# Mutational analysis of a minibinder against an archaeal thioredoxin

The target is thioredoxin from unclassified Archaea.

Target sequence: MADVNDDNFKEEVTEKSEEMPVLVDFWAPWCPPCLMLAPVLEEAVEEFKNKLLLIKANTNECRITSNEYKVSAIPNVKLFKNGKVISEFLGFKTKEQIIKWLKEKL

Starting binder sequence: DEESEEERLFRRLYRRFLRRLRRAAEENGDPPPEGQNEEQVEGILGDRELFLRFLELMYEFYRKNGYERNAEVAREMIEEVRAEEQ

The two are predicted to dock like this:
């Protein structure tokens, strides 16, 4: 599980998404739905093995990035591919919902 | 799209929970959850077990961070939800 901040977001997400899709979990420690989502998201991503990278962005440490990508509510999960957000969702989702969503987008 | 009677109940309890947290913040400086709106918890409010788990996480977080008033609010809400099990 890798965390990013405003200083390394471009390198760890945008640039890496040129090589492999990057799933970014925008969260905060005060956000119980975020805390519930994190392990579910990890389990869902394991179904994709090495075809997808999961990264966490704590909005308290990624304020500039969060504003740039218009993260106004959390949890917000964004899928990056080739340097761009190609899909996203807001709020808690089940493992099955996440897997279905990823299969449709990847 | 359509909300069940159970979802309406848990939505009412969630709104009550938020009001109590806001009151605790005003009186004691304990923070309410940041960025909360009903969309963030929508999938949780439709499932009793998920709602209880959400409240338990809130309780654990508040206890660990010394927000004792918020923790008590969460514990009381857990008890209220469990009382609605009938």
């Amino acid at each position: 599980m890798a965390d990013v901040n405003d200083d390394n977001f471009k390198e760890e997400v945008t640039e890496k998404s040129e090589e492999m899709p990057v799933l970014v979990d925008f969260w905060a420690p005060w956000c119980p739905p975020c805390l519930m989502l994190a392990p579910v998201l990890e389990e869902a991503v394991e179904e994709f093995k090495n075809k997808l990278l999961l990264i966490k962005a704590n909005t308290n440490e990624c304020r500039i990035t969060s504003n740039e990508y218009k993260v106004s509510a959390i949890p917000n999960v964004k899928l990056f591919k080739n340097g761009k957000v190609i899909s996203e969702f807001l709020g808690f989702k089940t493992k099955e919902q996440i897997i279905k969503w990823l299969k449709e987008k990847l | 799209d359509e909300e069940s009677e159970e979802e309406r109940l848990f939505r009412r309890l969630y709104r009550r929970f938020l009001r109590r947290l806001r009151r605790a913040a005003e009186e004691n400086g304990d923070p309410p959850p940041e960025g909360q709106n009903e969309e963030q918890v929508e999938g949780i409010l439709g499932d009793r077990e998920l709602f209880l788990r959400f409240l338990e996480l809130m309780y654990e977080f508040y206890r660990k961070n010394g927000y004792e008033r918020n923790a008590e609010v969460a514990r009381e809400m857990i008890e209220e939800v469990r009382a609605e099990e009938q």

All structures and mutational effects described here come from computation, and none has been measured experimentally.

## Binder helix 2 and its neighbours in helix 3

The first variant, I44G+F61W, is predicted to be deleterious. In the starting binder, Ile44 of helix 2 rests against target Pro33, Met36 and Phe92, while Phe61 of helix 3 meets target Pro29 and Trp30. The variant cannot be placed reliably on the target. Glycine removes a hydrophobic side chain and can destabilize a helix, and tryptophan adds bulk, so either could be responsible. The starting design remains the incumbent, the best design so far.

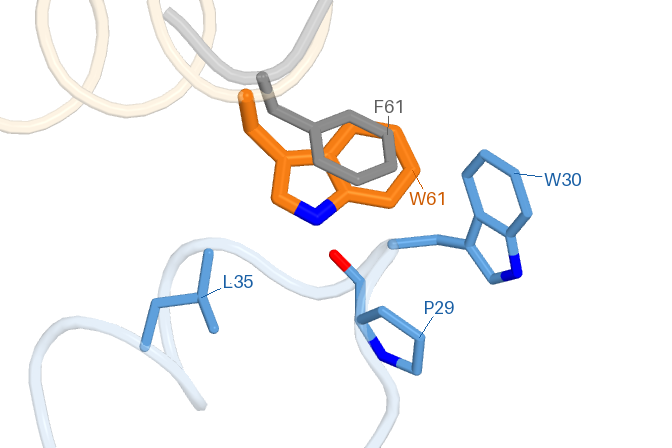
F61W near target Pro29, Trp30 and Leu35, with the variant overlaid on the earlier pose; in all close-ups the old side chain is gray, the new one orange and target residues blue. The close-ups each come from a single predicted structure, whose polar contacts are dashed; the text follows the consensus of the predictions, so the two can differ.

I44Q+L50W is also expected to reduce affinity. Binder Leu50, in helix 3, shares target Met36 and Phe92 with Ile44. A polar amide and a large indole may both suit this nonpolar patch poorly, but the variant has no dependable binding mode in which to examine them. It is discarded.

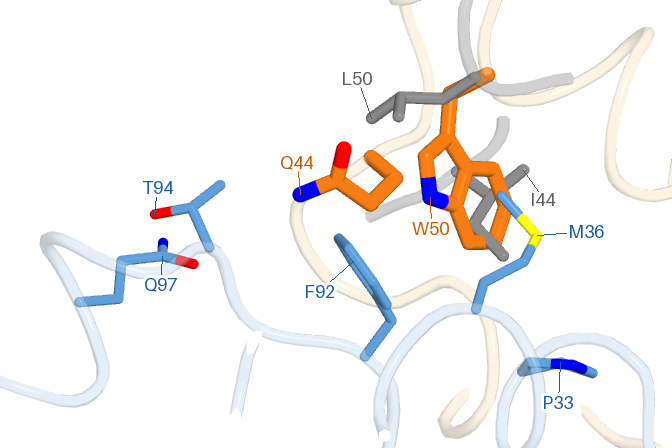
I44Q+L50W with target Pro33, Met36, Phe92, Thr94 and Gln97.

Q40N is predicted to be neutral. Binder Gln40, in helix 2, lies against target Ile74 and hydrogen-bonds to its backbone. The shorter asparagine gives up the packing but retains the hydrogen bond, which suggests that the bond is the more important interaction. The incumbent keeps Gln40.

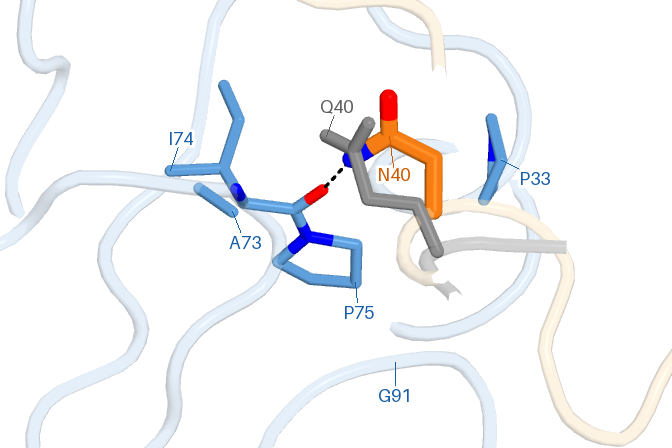
Q40N with target Pro33, Ala73, Ile74, Pro75 and Gly91.

## The central face of helix 3

With R53E+F54Q, the modelled interface deteriorates. In the incumbent, Arg53 leans on target Met36, and the Phe54 ring covers target Pro32, Pro33 and Met36. Aromatic rings pair well with proline and methionine, and glutamine offers much less nonpolar surface. The charge reversal at 53 may also contribute to the variant's uncertain placement. Neither mutation is kept.

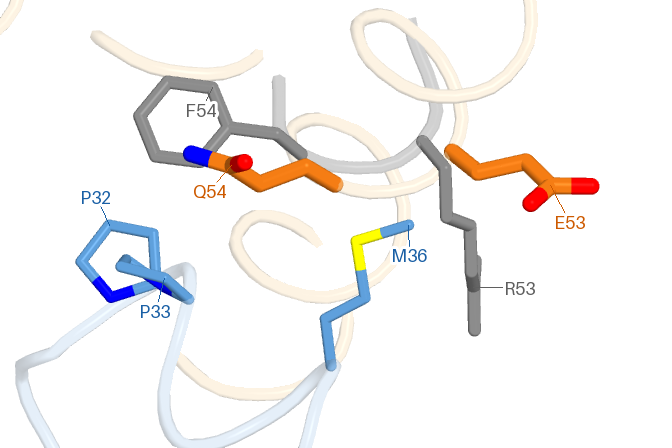
R53E+F54Q with target Pro32, Pro33 and Met36.

F54I+Y67F is predicted to be damaging. Binder Tyr67 is a loop residue with no consistent target contact, making position 54 the likelier cause. Isoleucine is hydrophobic, but its branched shape may be a poor substitute for a flat ring against the target prolines. No convincing complex emerges, and the incumbent stands.

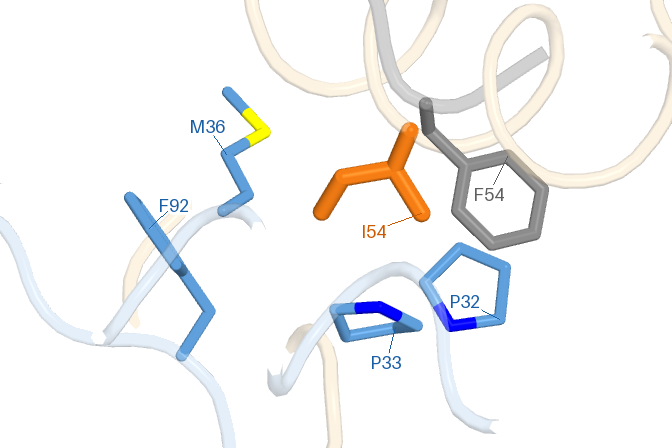
F54I with target Pro32, Pro33, Met36 and Phe92.

Q40R+F54R is expected to weaken binding. It replaces both the amide that bonds to the target Ile74 backbone and the ring over the target prolines with long, charged side chains. The variant's orientation on the target is unresolved, so the two effects cannot be separated. It is set aside.

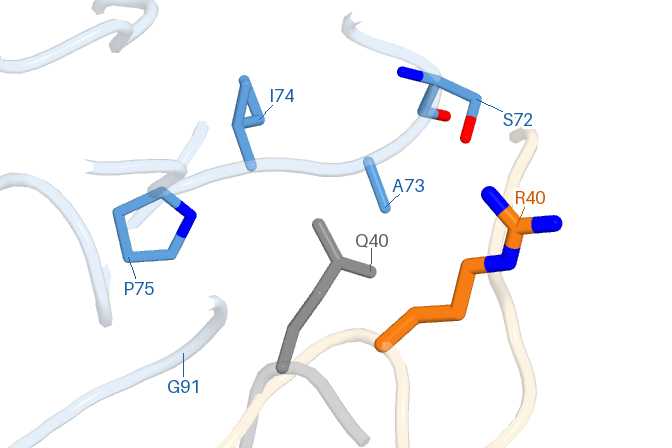
Q40R near target Ser72, Ala73, Ile74, Pro75 and Gly91, with the variant overlaid on the earlier pose.

The prediction for F54K+Y67G is likewise deleterious. Lysine would bring a charge to the nonpolar surface that Phe54 covers, while glycine may loosen the binder's loop at 67. The model finds no trustworthy fit, and both mutations are dropped.

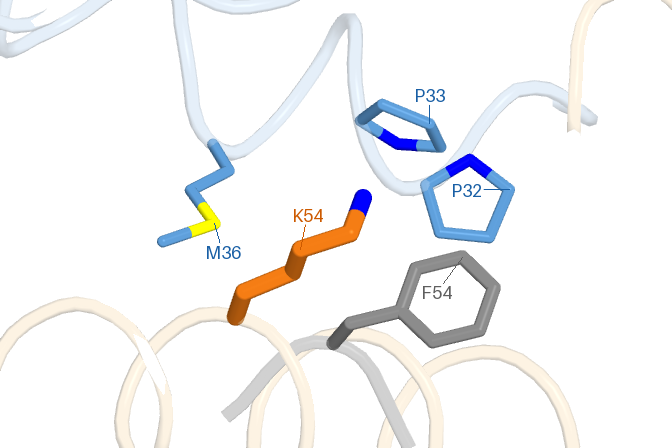
F54K with target Pro32, Pro33 and Met36.

For F54D+Y67F, the modelled interface again deteriorates. Aspartate is short and costly to strip of water, and target Pro32, Pro33 and Met36 offer no compensating charge. This explanation is an inference, since the variant lacks a well-defined bound position and also alters Tyr67. The incumbent is unchanged.

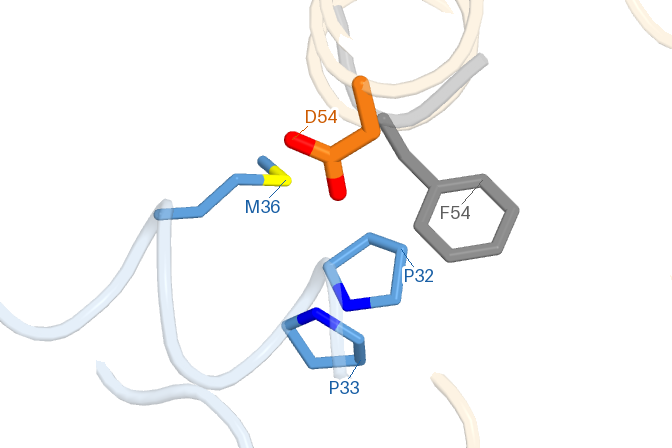
F54D near target Pro32, Pro33 and Met36, with the variant overlaid on the earlier pose.

## Helix 2 and the preceding loop

V41F+F61W is predicted to be damaging. It enlarges binder Val41, which touches target Pro33 from helix 2, and Phe61, beside target Pro29 and Trp30. Crowding at either site could explain why no reliable complex forms in the model. The variant is not retained.

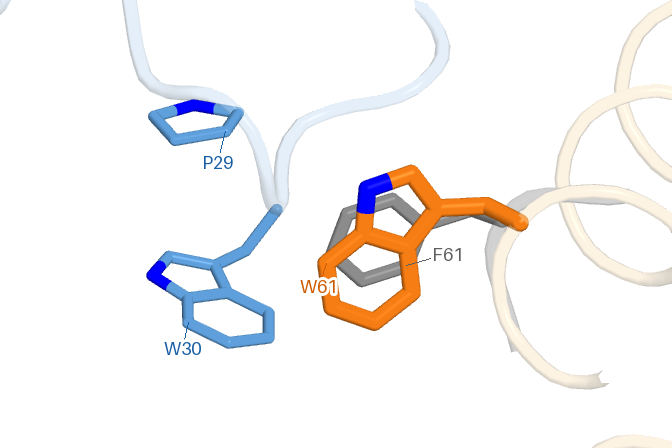
F61W near target Pro29 and Trp30, with the variant overlaid on the earlier pose.

G35N+Q36H is predicted to be beneficial. Both positions lie in the binder loop before helix 2. Gly35 has no regular contact, whereas Asn35 reaches target Trp30. Gln36 only grazes target Trp30, Cys31, Pro32 and Pro33, and His36 makes no lasting contact. Binder Gln40 also gains a contact with target Leu90. Better coverage of the tryptophan may help, although neither mutation is tested alone. This variant becomes the incumbent.

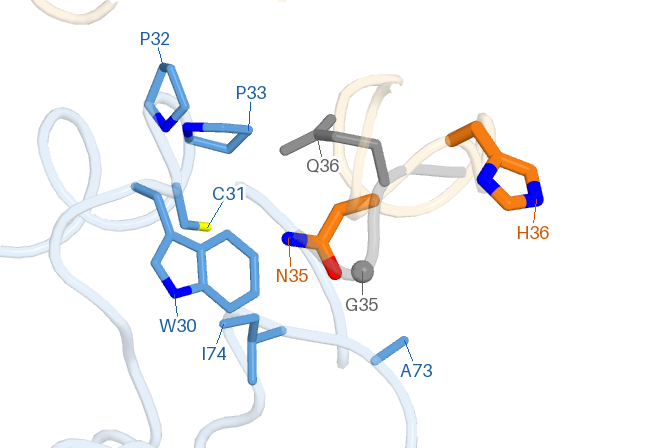
G35N+Q36H with target Trp30, Cys31, Pro32, Pro33, Ala73 and Ile74.

E39L+I44T is expected to reduce affinity sharply. In the incumbent, helix 2 sets Glu39 against target Leu90 and Ile44 against target Pro33, Met36 and Phe92. Leucine might seem a natural partner for Leu90, yet the variant has no credible docked arrangement. The smaller, more polar threonine plausibly leaves the hydrophobic patch underfilled, in keeping with the glycine and glutamine variants at 44, though E39L may share the blame. Both mutations are rejected.

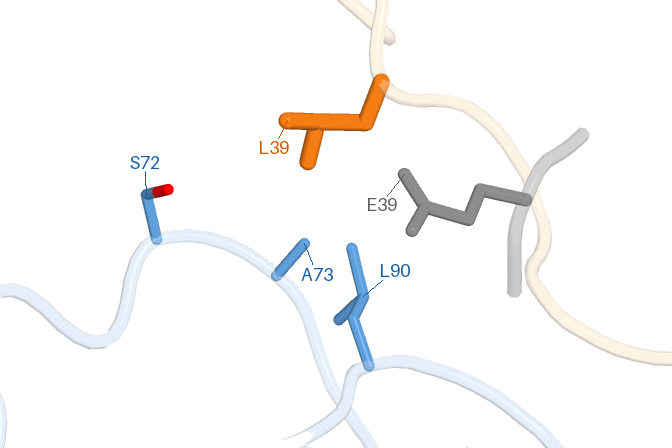
E39L near target Ser72, Ala73 and Leu90, with the variant overlaid on the earlier pose.

## Helix 3 and the N-terminal region

R53A+F54L is predicted to be deleterious. Binder Ala53 still meets target Met36, Leu54 still meets target Pro32, Pro33 and Met36, and Val41 picks up a contact with target Pro33. The contacts alone therefore do not explain the decline. The smaller side chains may cover the same residues less fully. Arg53 and Phe54 stay.

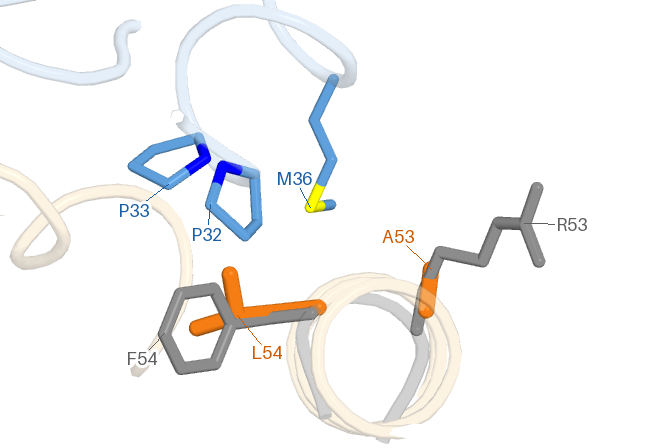
R53A+F54L with target Pro32, Pro33 and Met36.

M58S is predicted to be advantageous. Binder Met58, in helix 3, presses against target Pro32, which serine merely brushes, and Gln40 loses its contact with target Leu90. As the only mutation, M58S accounts for the gain, but the reduced contacts do not explain it. One possibility is that a small side chain lets the helix settle more comfortably beside Pro32. Ser58 is carried forward.

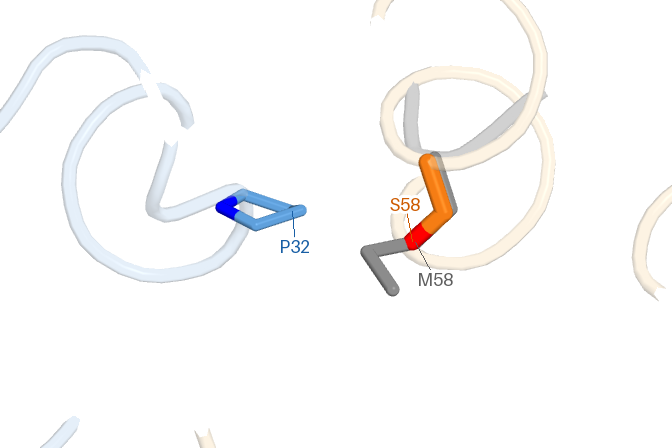
M58S with target Pro32.

With N28G+F61L, the modelled interface improves. Position 28, in binder helix 1, stays clear of the target. Phe61 by now contacts only target Trp30, whereas Leu61 reaches Trp30, Pro32 and Leu35. Binder Asn65 gains a contact with Trp30 as binder Glu34 loses one. Together with the F61W variants, this suggests that a compact aliphatic group fits the site better than a large ring, although N28G could also contribute. Both mutations enter the incumbent.

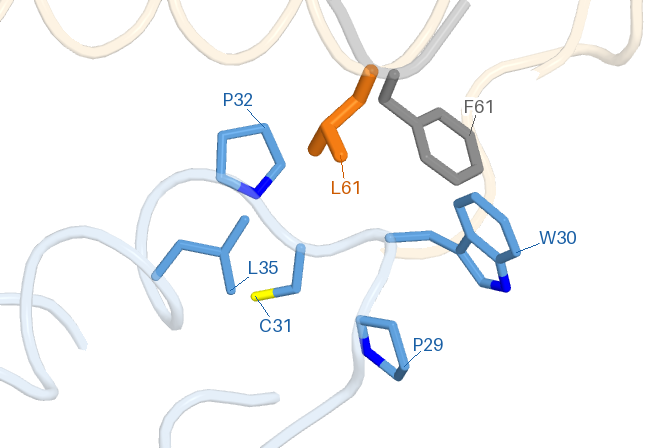
F61L with target Pro29, Trp30, Cys31, Pro32 and Leu35.

F10L+N65R is expected to enhance affinity. Neither Phe10 nor Leu10, in binder helix 1, engages the target consistently. At position 65 of helix 3, both asparagine and arginine lie against target Trp30. Arginine offers a longer chain and a possible cation–π interaction with the indole, but the contact partner is unchanged and an indirect effect of F10L cannot be excluded. The pair is adopted.

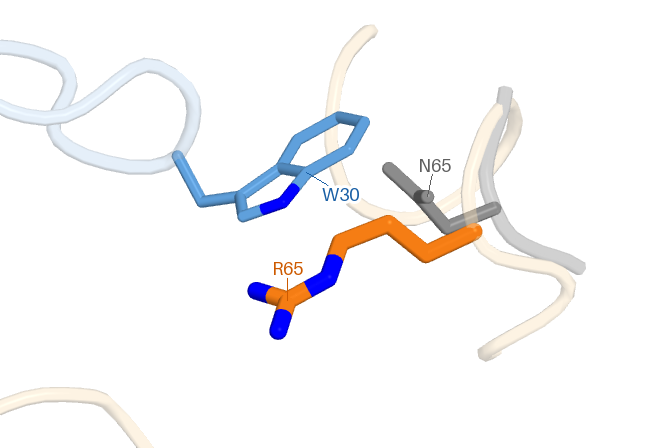
N65R with target Trp30.

E3L+E5P is predicted to be tolerated, with no clear gain or loss. Position 3, in the binder's N-terminal loop, and position 5, in helix 1, are away from the target before and after mutation, which probably explains the small effect. Binder Val41 gains a contact with target Pro33 without evident benefit. The incumbent is retained.

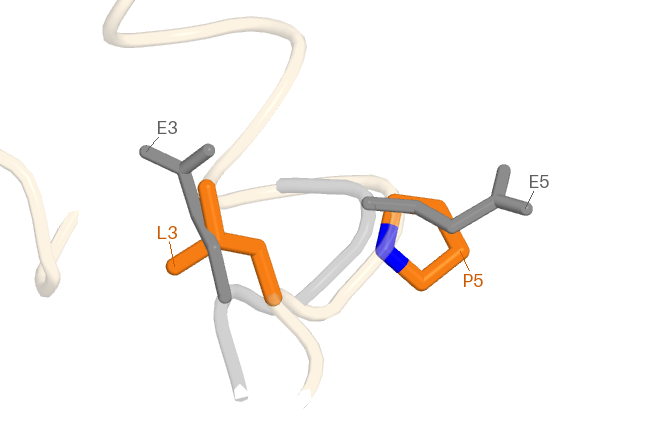
E3L+E5P, with no target residue close enough to be drawn.

## The complete interface

The best design carries F10L+N28G+G35N+Q36H+M58S+F61L+N65R. It is predicted to be far better than the starting binder, and its interface is modelled with confidence.

Final binder sequence: DEESEEERLLRRLYRRFLRRLRRAAEEGGDPPPENHNEEQVEGILGDRELFLRFLELSYELYRKRGYERNAEVAREMIEEVRAEEQ

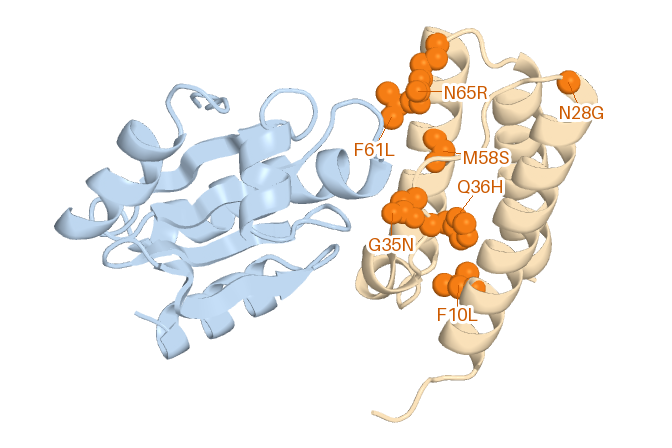
The final complex, with the target in pale blue, the binder in pale orange and side chains that differ from the start as orange spheres.

The predictions favor hydrophobic coverage of target Pro32, Pro33, Met36 and Phe92. Binder Ile44 and Leu50 share Met36 and Phe92, Ile44 and the aromatic Phe54 cover the prolines, and Arg53 and Leu57 flank Met36. Every variant that replaces Ile44 or Phe54 fares worse, although each carries a second mutation.

On one side of this core, the models favor an amide at binder position 40 that hydrogen-bonds to the target Ile74 backbone. In the final design, Gln40 also contacts target Ala73 and forms a backbone-to-backbone hydrogen bond with target Phe92, while Glu39 rests against target Leu90. On the other side, the favored combination is a small serine at 58, leucine at 61 against target Trp30, Pro32 and Leu35, and arginine at 65 against Trp30. Asn35 and His36 arrive together with a predicted gain, but neither is a steady contact in the final model.

With the caveat that these changes are seen only in pairs, the predictions argue against small or polar residues at 44, charged, polar or aliphatic replacements for Phe54, and larger aromatic side chains at 41, 50 and 61.